A phenylalanine set among glutamates on a helix marks this site on an M67 family metallopeptidase from Bacillaceae. The binder is a 126-residue nanobody. Every structure and outcome here is computed, and none has been tested by experiment.

Target sequence, possibly one domain of the protein: MEKEKAAAVKADKFKLKQAQLVMTSHTYQSIVNHCKMELPLEACGILSGKNGTICSIWPMKNMDYSEVSFSMSVHDIEKVFHLIEAKQEQLLAIYHSHPTAPAIPSPGDIKYHNYPELSYIIVSLKNRKPDVRAYKIVSKQVSPLVIKQID

Starting nanobody: EVQLVESGGGLVQPGGSLRLSCAASGFLFKFYTMYWVRQAPGKGLEWVATIDSGDRDTYYVDSVKGRFTISRDNAKKSLYLQMNSLRAEDTAVYYCARLLPFGSGGHLGPDSPDYRGQGTLVTVSS

In silico complex, binder last:
Amino acid sequence: MEKEKAAAVKADKFKLKQAQLVMTSHTYQSIVNHCKMELPLEACGILSGKNGTICSIWPMKNMDYSEVSFSMSVHDIEKVFHLIEAKQEQLLAIYHSHPTAPAIPSPGDIKYHNYPELSYIIVSLKNRKPDVRAYKIVSKQVSPLVIKQID
Amino acid sequence: EVQLVESGGGLVQPGGSLRLSCAASGFLFKFYTMYWVRQAPGKGLEWVATIDSGDRDTYYVDSVKGRFTISRDNAKKSLYLQMNSLRAEDTAVYYCARLLPFGSGGHLGPDSPDYRGQGTLVTVSS
Repeated sequence: MEKEKAAAVKADKFKLKQAQLVMTSHTYQSIVNHCKMELPLEACGILSGKNGTICSIWPMKNMDYSEVSFSMSVHDIEKVFHLIEAKQEQLLAIYHSHPTAPAIPSPGDIKYHNYPELSYIIVSLKNRKPDVRAYKIVSKQVSPLVIKQID
Repeated sequence: EVQLVESGGGLVQPGGSLRLSCAASGFLFKFYTMYWVRQAPGKGLEWVATIDSGDRDTYYVDSVKGRFTISRDNAKKSLYLQMNSLRAEDTAVYYCARLLPFGSGGHLGPDSPDYRGQGTLVTVSS
């Protein structure tokens, strides 16, 4: 309760500064490609970069083996932390896919997102053209971000 | 192995101050949101304060706002809680804790950390 209220204050401060989420076009395409490759299961992964720009993708195994949920093992997450540190990058976002649902955080996505400082990317493959949306989720409050691709 | 070791507790009069420390080892400390929880005698765990892994923003339960300050030193793998203007209701065992990494599933939160130390006792008594 109190943690969620405090995180909501943080989100309000950062809305004005982080209305955009910047990533390389290569990383954007790599996210979409990984999500397609995992169909019909939900895909998930970690994103890192420099100076607030996402430029590295770390595809992860979905330990739920599910079309409607995802989880990542602590062991695999810690391996990625070591790789991010070795590249001298910062942890910036997580992503997962919705094979058959819109690119909107589900109740489960909101309930289990406990790192509000990270951006939350959802790729919907419901339609033929992928729909990629980004959010901040703070104290169960969802705020959209505009994805800006750069070269 | 993951270890968290708290220190700095003791007996203090109301209105006094204490500084708690937590030494962390066995994990990449800088990537984890860290927090303090406390347990008063005969009570459950209560979340006290959180410091995130990214921007190092801090959050507090209402009853300690303005009196307690959480901080961290990633180079020393250490977490701190500066406690000022202590009150009798602050008497508890204080635990340093880390938050389960994002995307791991489950219902773990400040009340149920994935790792915590053995605690340090703070007694506020006149």

Numbering runs sequentially along each chain and follows no antibody scheme. Each variant is made from, and compared with, the best design so far, called the incumbent.

## Variant 1

T changes to N at position 33 (CDR1), and H to I at position 107 (CDR3). T33 contacts target Y115, while H107 hydrogen-bonds to target Y112. There is reason to expect stronger binding, and this variant becomes the incumbent.

The pose shifts, and I107 has no steady contact. N33 keeps target Y115 and adds hydrogen bonds to target E117 and the N114 backbone. An amide may suit this loop, though neither mutation is isolated.

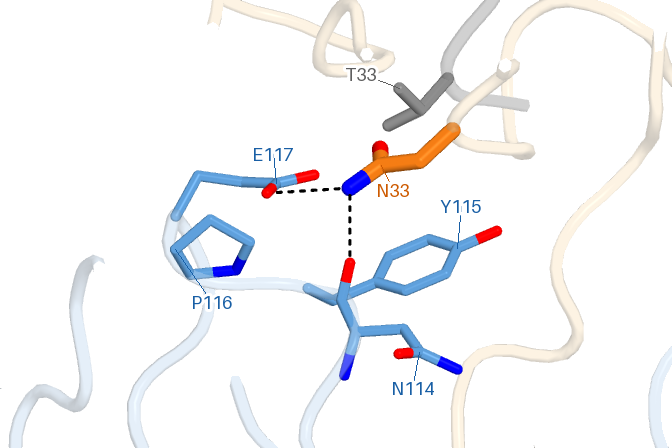
T to N at position 33, with the old side chain gray, the new one orange, and target N114, Y115, P116 and E117 blue. Dashes in these pictures mark polar contacts in a single prediction; the discussion ignores those that don't recur across predictions.

## Variant 2

L becomes V at position 28 (CDR1), and S becomes R at position 104 (CDR3). L28 touches target E78, F81 and H82, while S104 shares a backbone hydrogen bond with target F70. Judged against the incumbent, the pair improves predicted binding and is carried forward.

Both residues lose a backbone hydrogen bond, but V28 lies against target F81, H82 and E85, and R104 against target Y112. Either change in packing could be responsible.

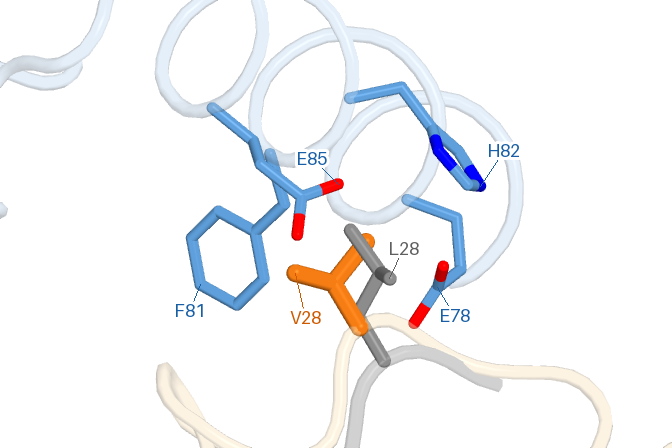
L to V at position 28, beside target E78, F81, H82 and E85.

## Variant 3

The mutations are F to Y at position 31 (CDR1) and P to W at position 110 (CDR3). F31 nestles among target F81, I84, E85 and L91; P110 has no steady contact. The computed verdict is a large loss, and the incumbent stays.

Y31 hydrogen-bonds to target E85 but leaves target I84 as the pose shifts. W110 remains off the interface. The hydroxyl may disturb a largely nonpolar patch, although an indirect effect of W110 is possible.

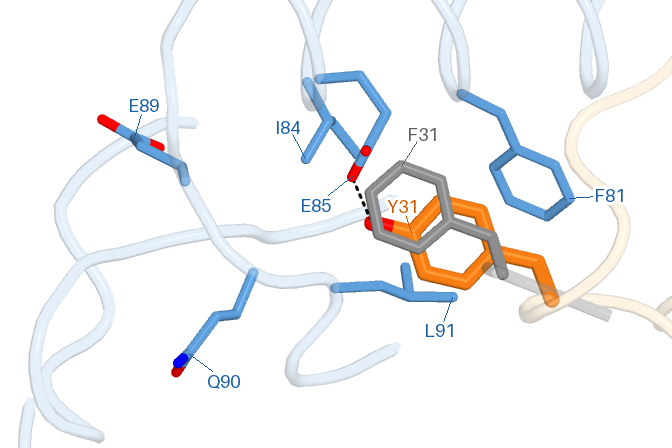
F to Y at position 31, near target F81, I84, E85 and L91.

## Variant 4

N changes to F at position 33, where it contacts target Y115 and hydrogen-bonds to target E117. The mutation is predicted to reduce affinity and is dropped.

F33 spreads across target Y115, P116 and E117, but its ring cannot replace the amide's hydrogen bond. This suggests that the loop prefers a small polar partner.

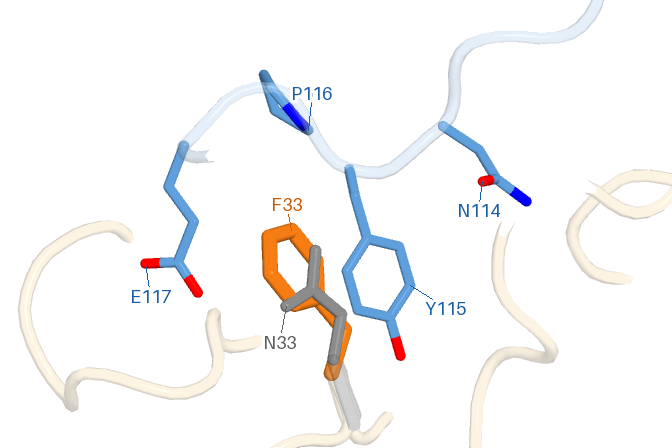
N to F at position 33, with target N114, Y115, P116 and E117.

## Variant 5

Y becomes R at position 32 (CDR1), and G becomes T at position 103 (CDR3). Y32 rests on target E78 and F81, hydrogen-bonding to the former, while G103 grazes target F70 and Y112. Predicted affinity probably sinks below that of the incumbent, which is retained.

R32 keeps target F81 and forms a salt bridge with target E78; T103 makes only glancing contacts. Binder N33 and L99 lose hydrogen bonds to target E117 and Y115, respectively, which may outweigh the new bridge.

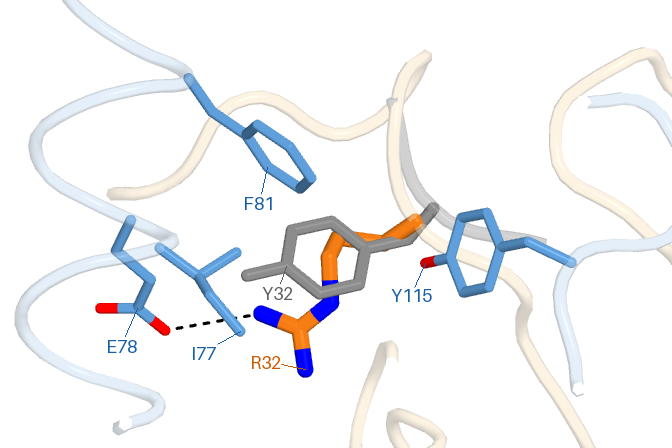
Y to R at position 32, near target I77, E78, F81 and Y115.

## Variant 6

Y changes to H at position 32, replacing the ring that meets target E78 and F81. In a word, the prediction is worse, so Y32 stays.

H32 touches only target F81, and the backbone hydrogen bond to target Y115 passes from binder L99 to F31. The smaller, more polar ring may fill this space less well.

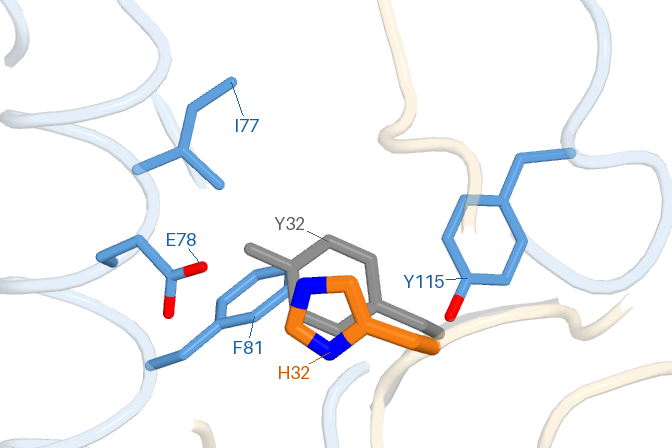
Y to H at position 32, near target I77, E78, F81 and Y115.

## Variant 7

In CDR2, D becomes S at position 52 and D becomes Y at position 57. D52 sits against the like-charged target E117, and D57 has no steady partner. Binding is expected to be stronger, and both mutations are adopted.

S52 hydrogen-bonds to target E117, as do the backbones of binder G54 and D55. Y57 covers target P116, E117 and V138. Charge relief and added packing plausibly both help, even though binder Y32 loses its hydrogen bond to target E78.

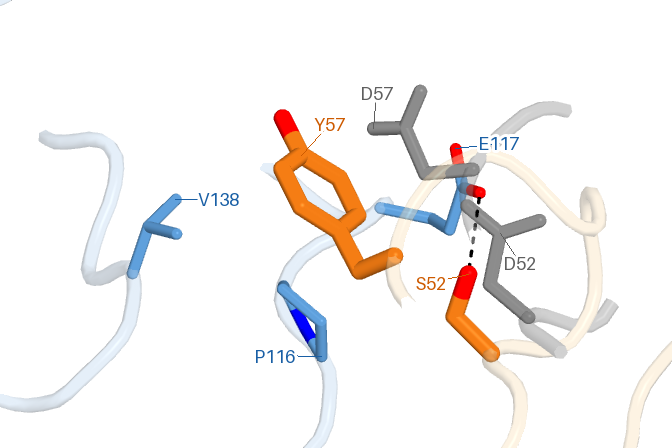
D to S at position 52 and D to Y at position 57, with target P116, E117 and V138.

## Variant 8

V changes to T at position 28, and N to E at position 33. V28 touches target F81, H82 and E85, while N33 meets target Y115 and the N114 backbone. Against the incumbent, the pair confers diminished modelled binding and is discarded.

T28 hydrogen-bonds to target E78, which loses its salt bridge with binder R98. E33 keeps target Y115 but not N114. The longer acidic side chain may fit poorly, but the two effects are not separated.

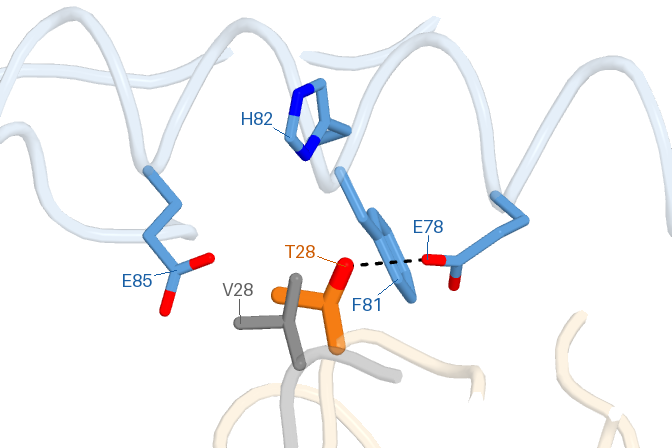
V to T at position 28, beside target E78, F81, H82 and E85.

## Variant 9

V to T at position 28 is paired with R to N at position 104. V28 lies on target F81, H82 and E85, while R104 has no steady contact in this incumbent. The predicted verdict is a loss, and neither is kept.

In a shifted pose, T28 hydrogen-bonds to target E78, and N104 to target F70 and D109. Binder F31, S52 and L99 give up contacts with the target loop around Y115, possibly costing more than the new bonds return.

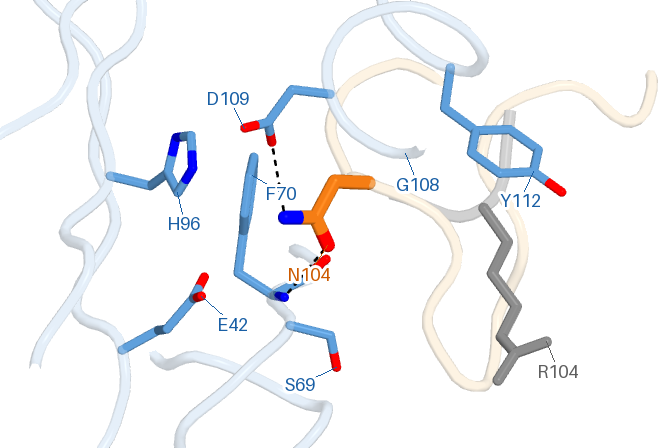
R to N at position 104, with the old binder laid onto the new pose, near target S69, F70, D109 and Y112.

## Variant 10

F becomes I at position 31, and G becomes A at position 54 (CDR2). F31 fits against target F81, I84 and L91, and the G54 backbone bonds to target E117. The pair is predicted to reduce affinity sharply and is rejected.

The pose shifts and I31 reaches only target F81, whereas A54 keeps its backbone bond. Lost aromatic packing is the likelier cause, though A54 may contribute.

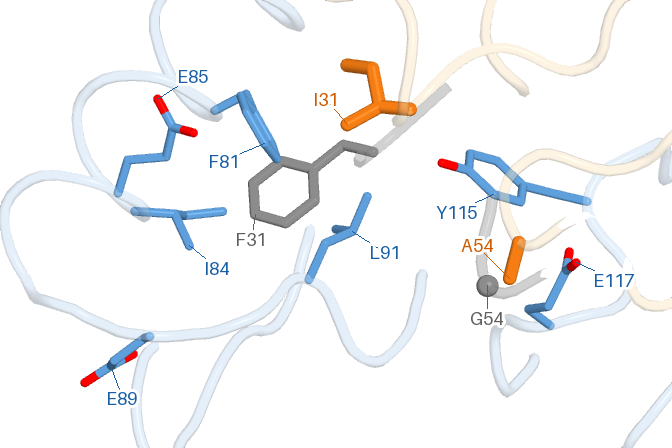
F to I at position 31 and G to A at position 54, with target F81, I84, L91 and E117.

## Variant 11

Y changes to I at position 32, and S to V at position 53 (CDR2). Y32 leans on target F81, and S53 brushes target Y115 and E117. Computed affinity probably falls, leaving the incumbent in place.

I32 still meets target F81, and V53 presses on target Y115 and E117. Binder S52 and D55 lose contacts with that glutamate, hinting that a branched side chain unsettles CDR2, although I32 could also be at fault.

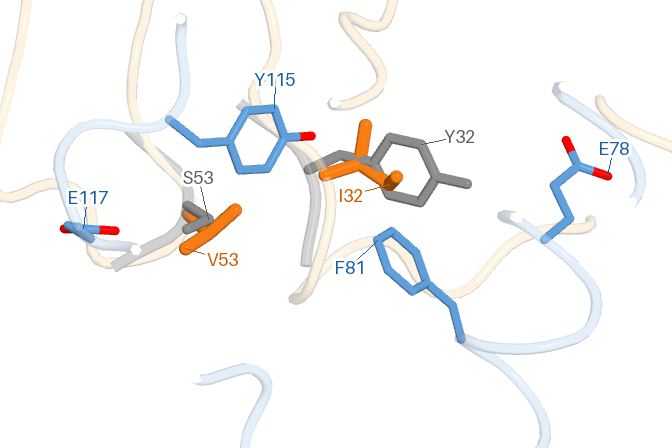
Y to I at position 32 and S to V at position 53, with target F81, Y115 and E117.

## Variant 12

L becomes Y at position 100 (CDR3), where it touches target V74. The prediction is best summed up as neutral, and the incumbent stands.

Y100 keeps that contact and adds hydrogen bonds to target M72 and N114, while binder L99 loses its packing against the latter. These changes may cancel.

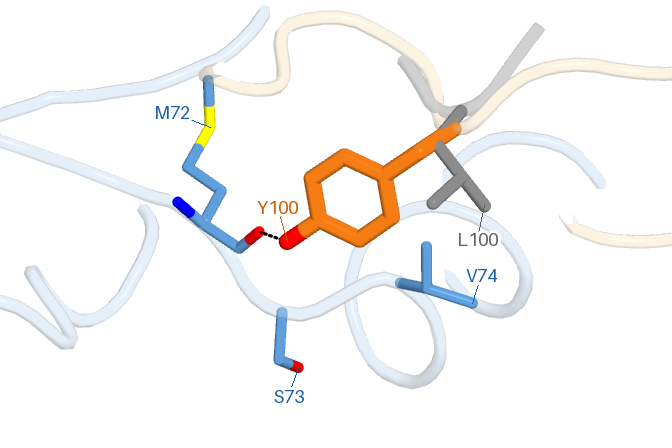
L to Y at position 100, beside target M72, S73 and V74.

## Variant 13

Y changes to F at position 32, and N to D at position 33. Y32 contacts target F81, and N33 target N114 and Y115. Binding is expected to be neither stronger nor weaker, so the pair is not adopted.

F32 retains target F81, and D33 retains target Y115. The tyrosine hydroxyl appears dispensable here, and an acid the size of asparagine seems tolerated.

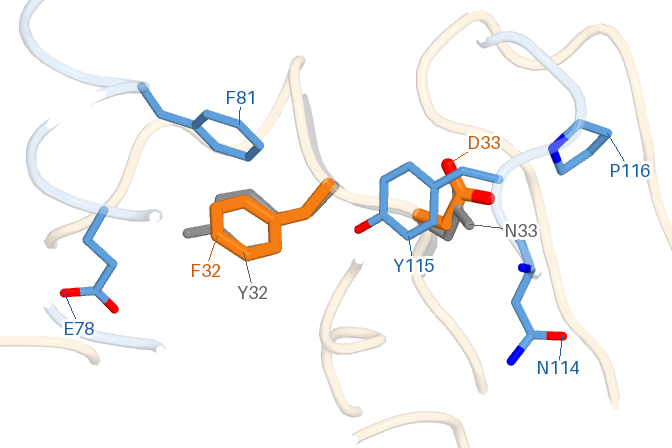
Y to F at position 32 and N to D at position 33, with target F81, N114 and Y115.

## Variant 14

V to T at position 28 accompanies G to R at position 54. V28 meets target F81, H82 and E85, and the G54 backbone bonds to target E117. The pair confers essentially no change in predicted binding, and the incumbent remains.

R54 forms a salt bridge with target E117. T28 hydrogen-bonds to target E78, which again loses its bridge with binder R98, so one ion pair may simply offset another.

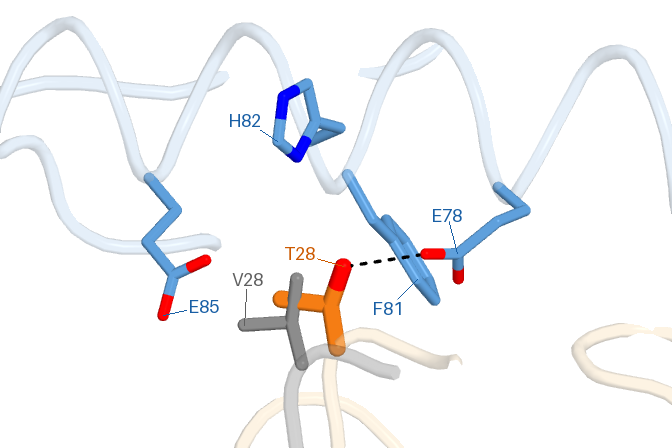
V to T at position 28, with target E78, F81, H82 and E85.

## Variant 15

F becomes Y at position 31, and G becomes Y at position 54. The F31 ring sits among target F81, I84 and L91, while G54 bonds to target E117. The modelled verdict is a loss, and both are set aside.

Y31 retains its packing and hydrogen-bonds to target E85, and both tyrosines bond to the target L91 backbone. Binder S52 and D55 lose contacts with target E117. Burying a hydroxyl or crowding CDR2 could explain the result.

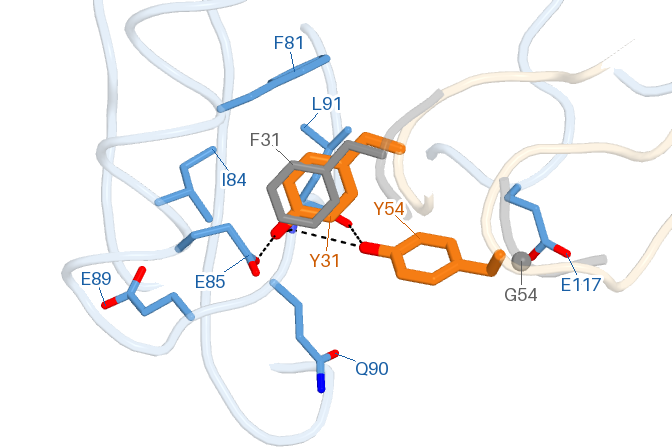
F to Y at position 31 and G to Y at position 54, with target F81, E85, L91 and E117.

## Variant 16

Y changes to R at position 32, and S to D at position 53. Y32 rests on target F81, while S53 skims target Y115 and E117. The pair is predicted to preserve affinity and does not displace the incumbent.

R32 keeps its packing and forms a salt bridge with target E78, whereas D53 brings negative charge against target E117. Attraction and repulsion may balance.

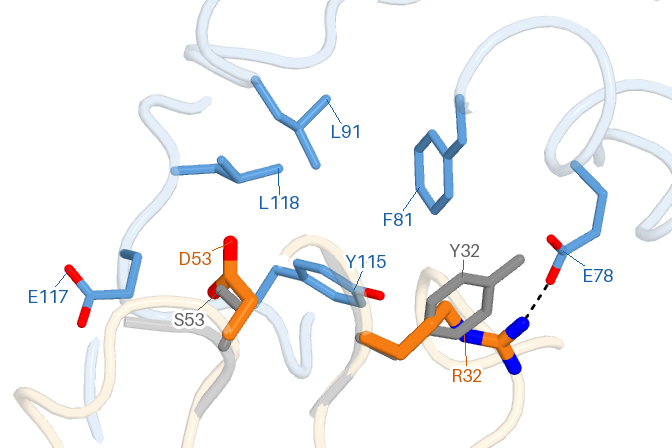
Y to R at position 32 and S to D at position 53, with target E78, F81, Y115 and E117.

## Variant 17

L becomes I at position 100, altering the side chain that lies on target V74. Predicted affinity probably rises above that of the incumbent, which this variant replaces.

I100 only grazes target V74 and N114, so its own contacts do not explain the gain. Binder F102 acquires a backbone hydrogen bond to target N114, perhaps because the β-branched isoleucine adjusts CDR3.

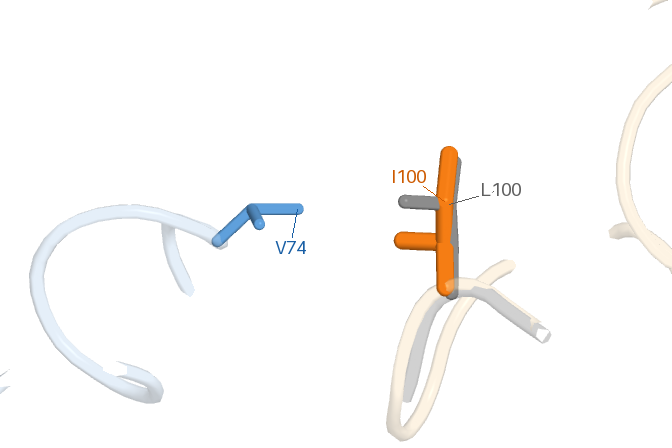
L to I at position 100, beside target V74.

## Variant 18

D changes to G at position 55 (CDR2), whose backbone hydrogen-bonds to target E117. In a word, the prediction is neutral, and D55 stays.

G55 makes the same bond, suggesting that the side chain matters little.

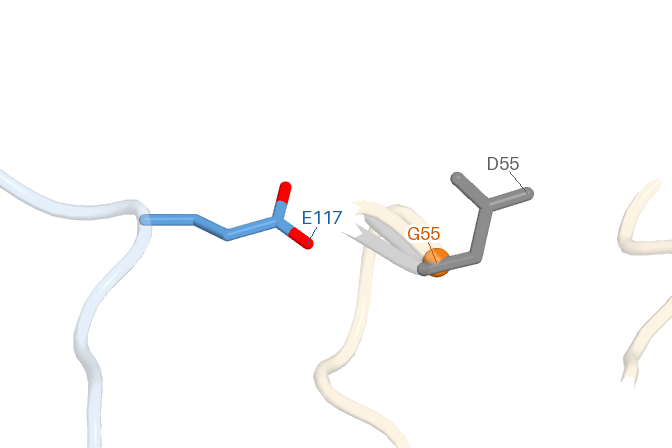
D to G at position 55, beside target E117.

## The resulting design

Variant 17 is the best overall, with a confidently predicted interface that ranks far above the start. It carries V28, N33, S52, Y57, I100, R104 and I107.

Final nanobody: EVQLVESGGGLVQPGGSLRLSCAASGFVFKFYNMYWVRQAPGKGLEWVATISSGDRYTYYVDSVKGRFTISRDNAKKSLYLQMNSLRAEDTAVYYCARLIPFGRGGILGPDSPDYRGQGTLVTVSS

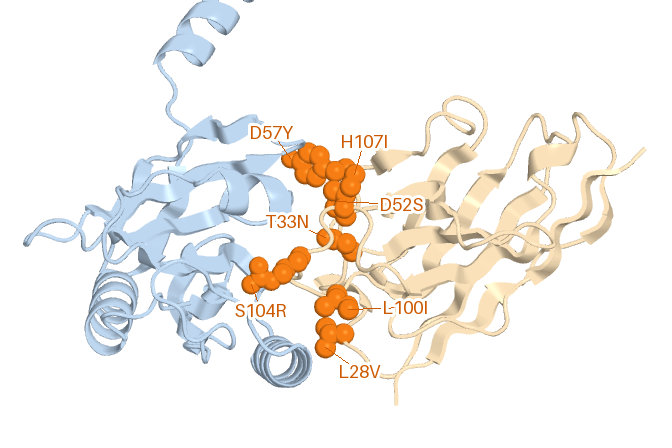
The final complex, with the target pale blue, the binder pale orange, and side chains that differ from the start as orange spheres.

The predictions favor nonpolar packing around target F81. Binder F31 covers target F81, I84 and L91, and every variant replacing it fares worse, though always with a second mutation. V28 and Y32 assist, with F or R tolerated at position 32 in some pairings. Binder P101 and F102, never mutated, extend this core, F102 reaching target I46, M72, I94 and L118. Nearby, binder R98 pairs with target E78, and isoleucine is preferred at position 100.

Along the target loop from N114 to E117, the predictions favor small polar side chains at binder positions 33 and 52, an aromatic at 57, and a CDR2 backbone free to hydrogen-bond to target E117. They argue against bulk at position 33, histidine at 32 and probably an acid at 52, and they give no reward for new hydrogen bonds or salt bridges gained by loosening the hold on this loop.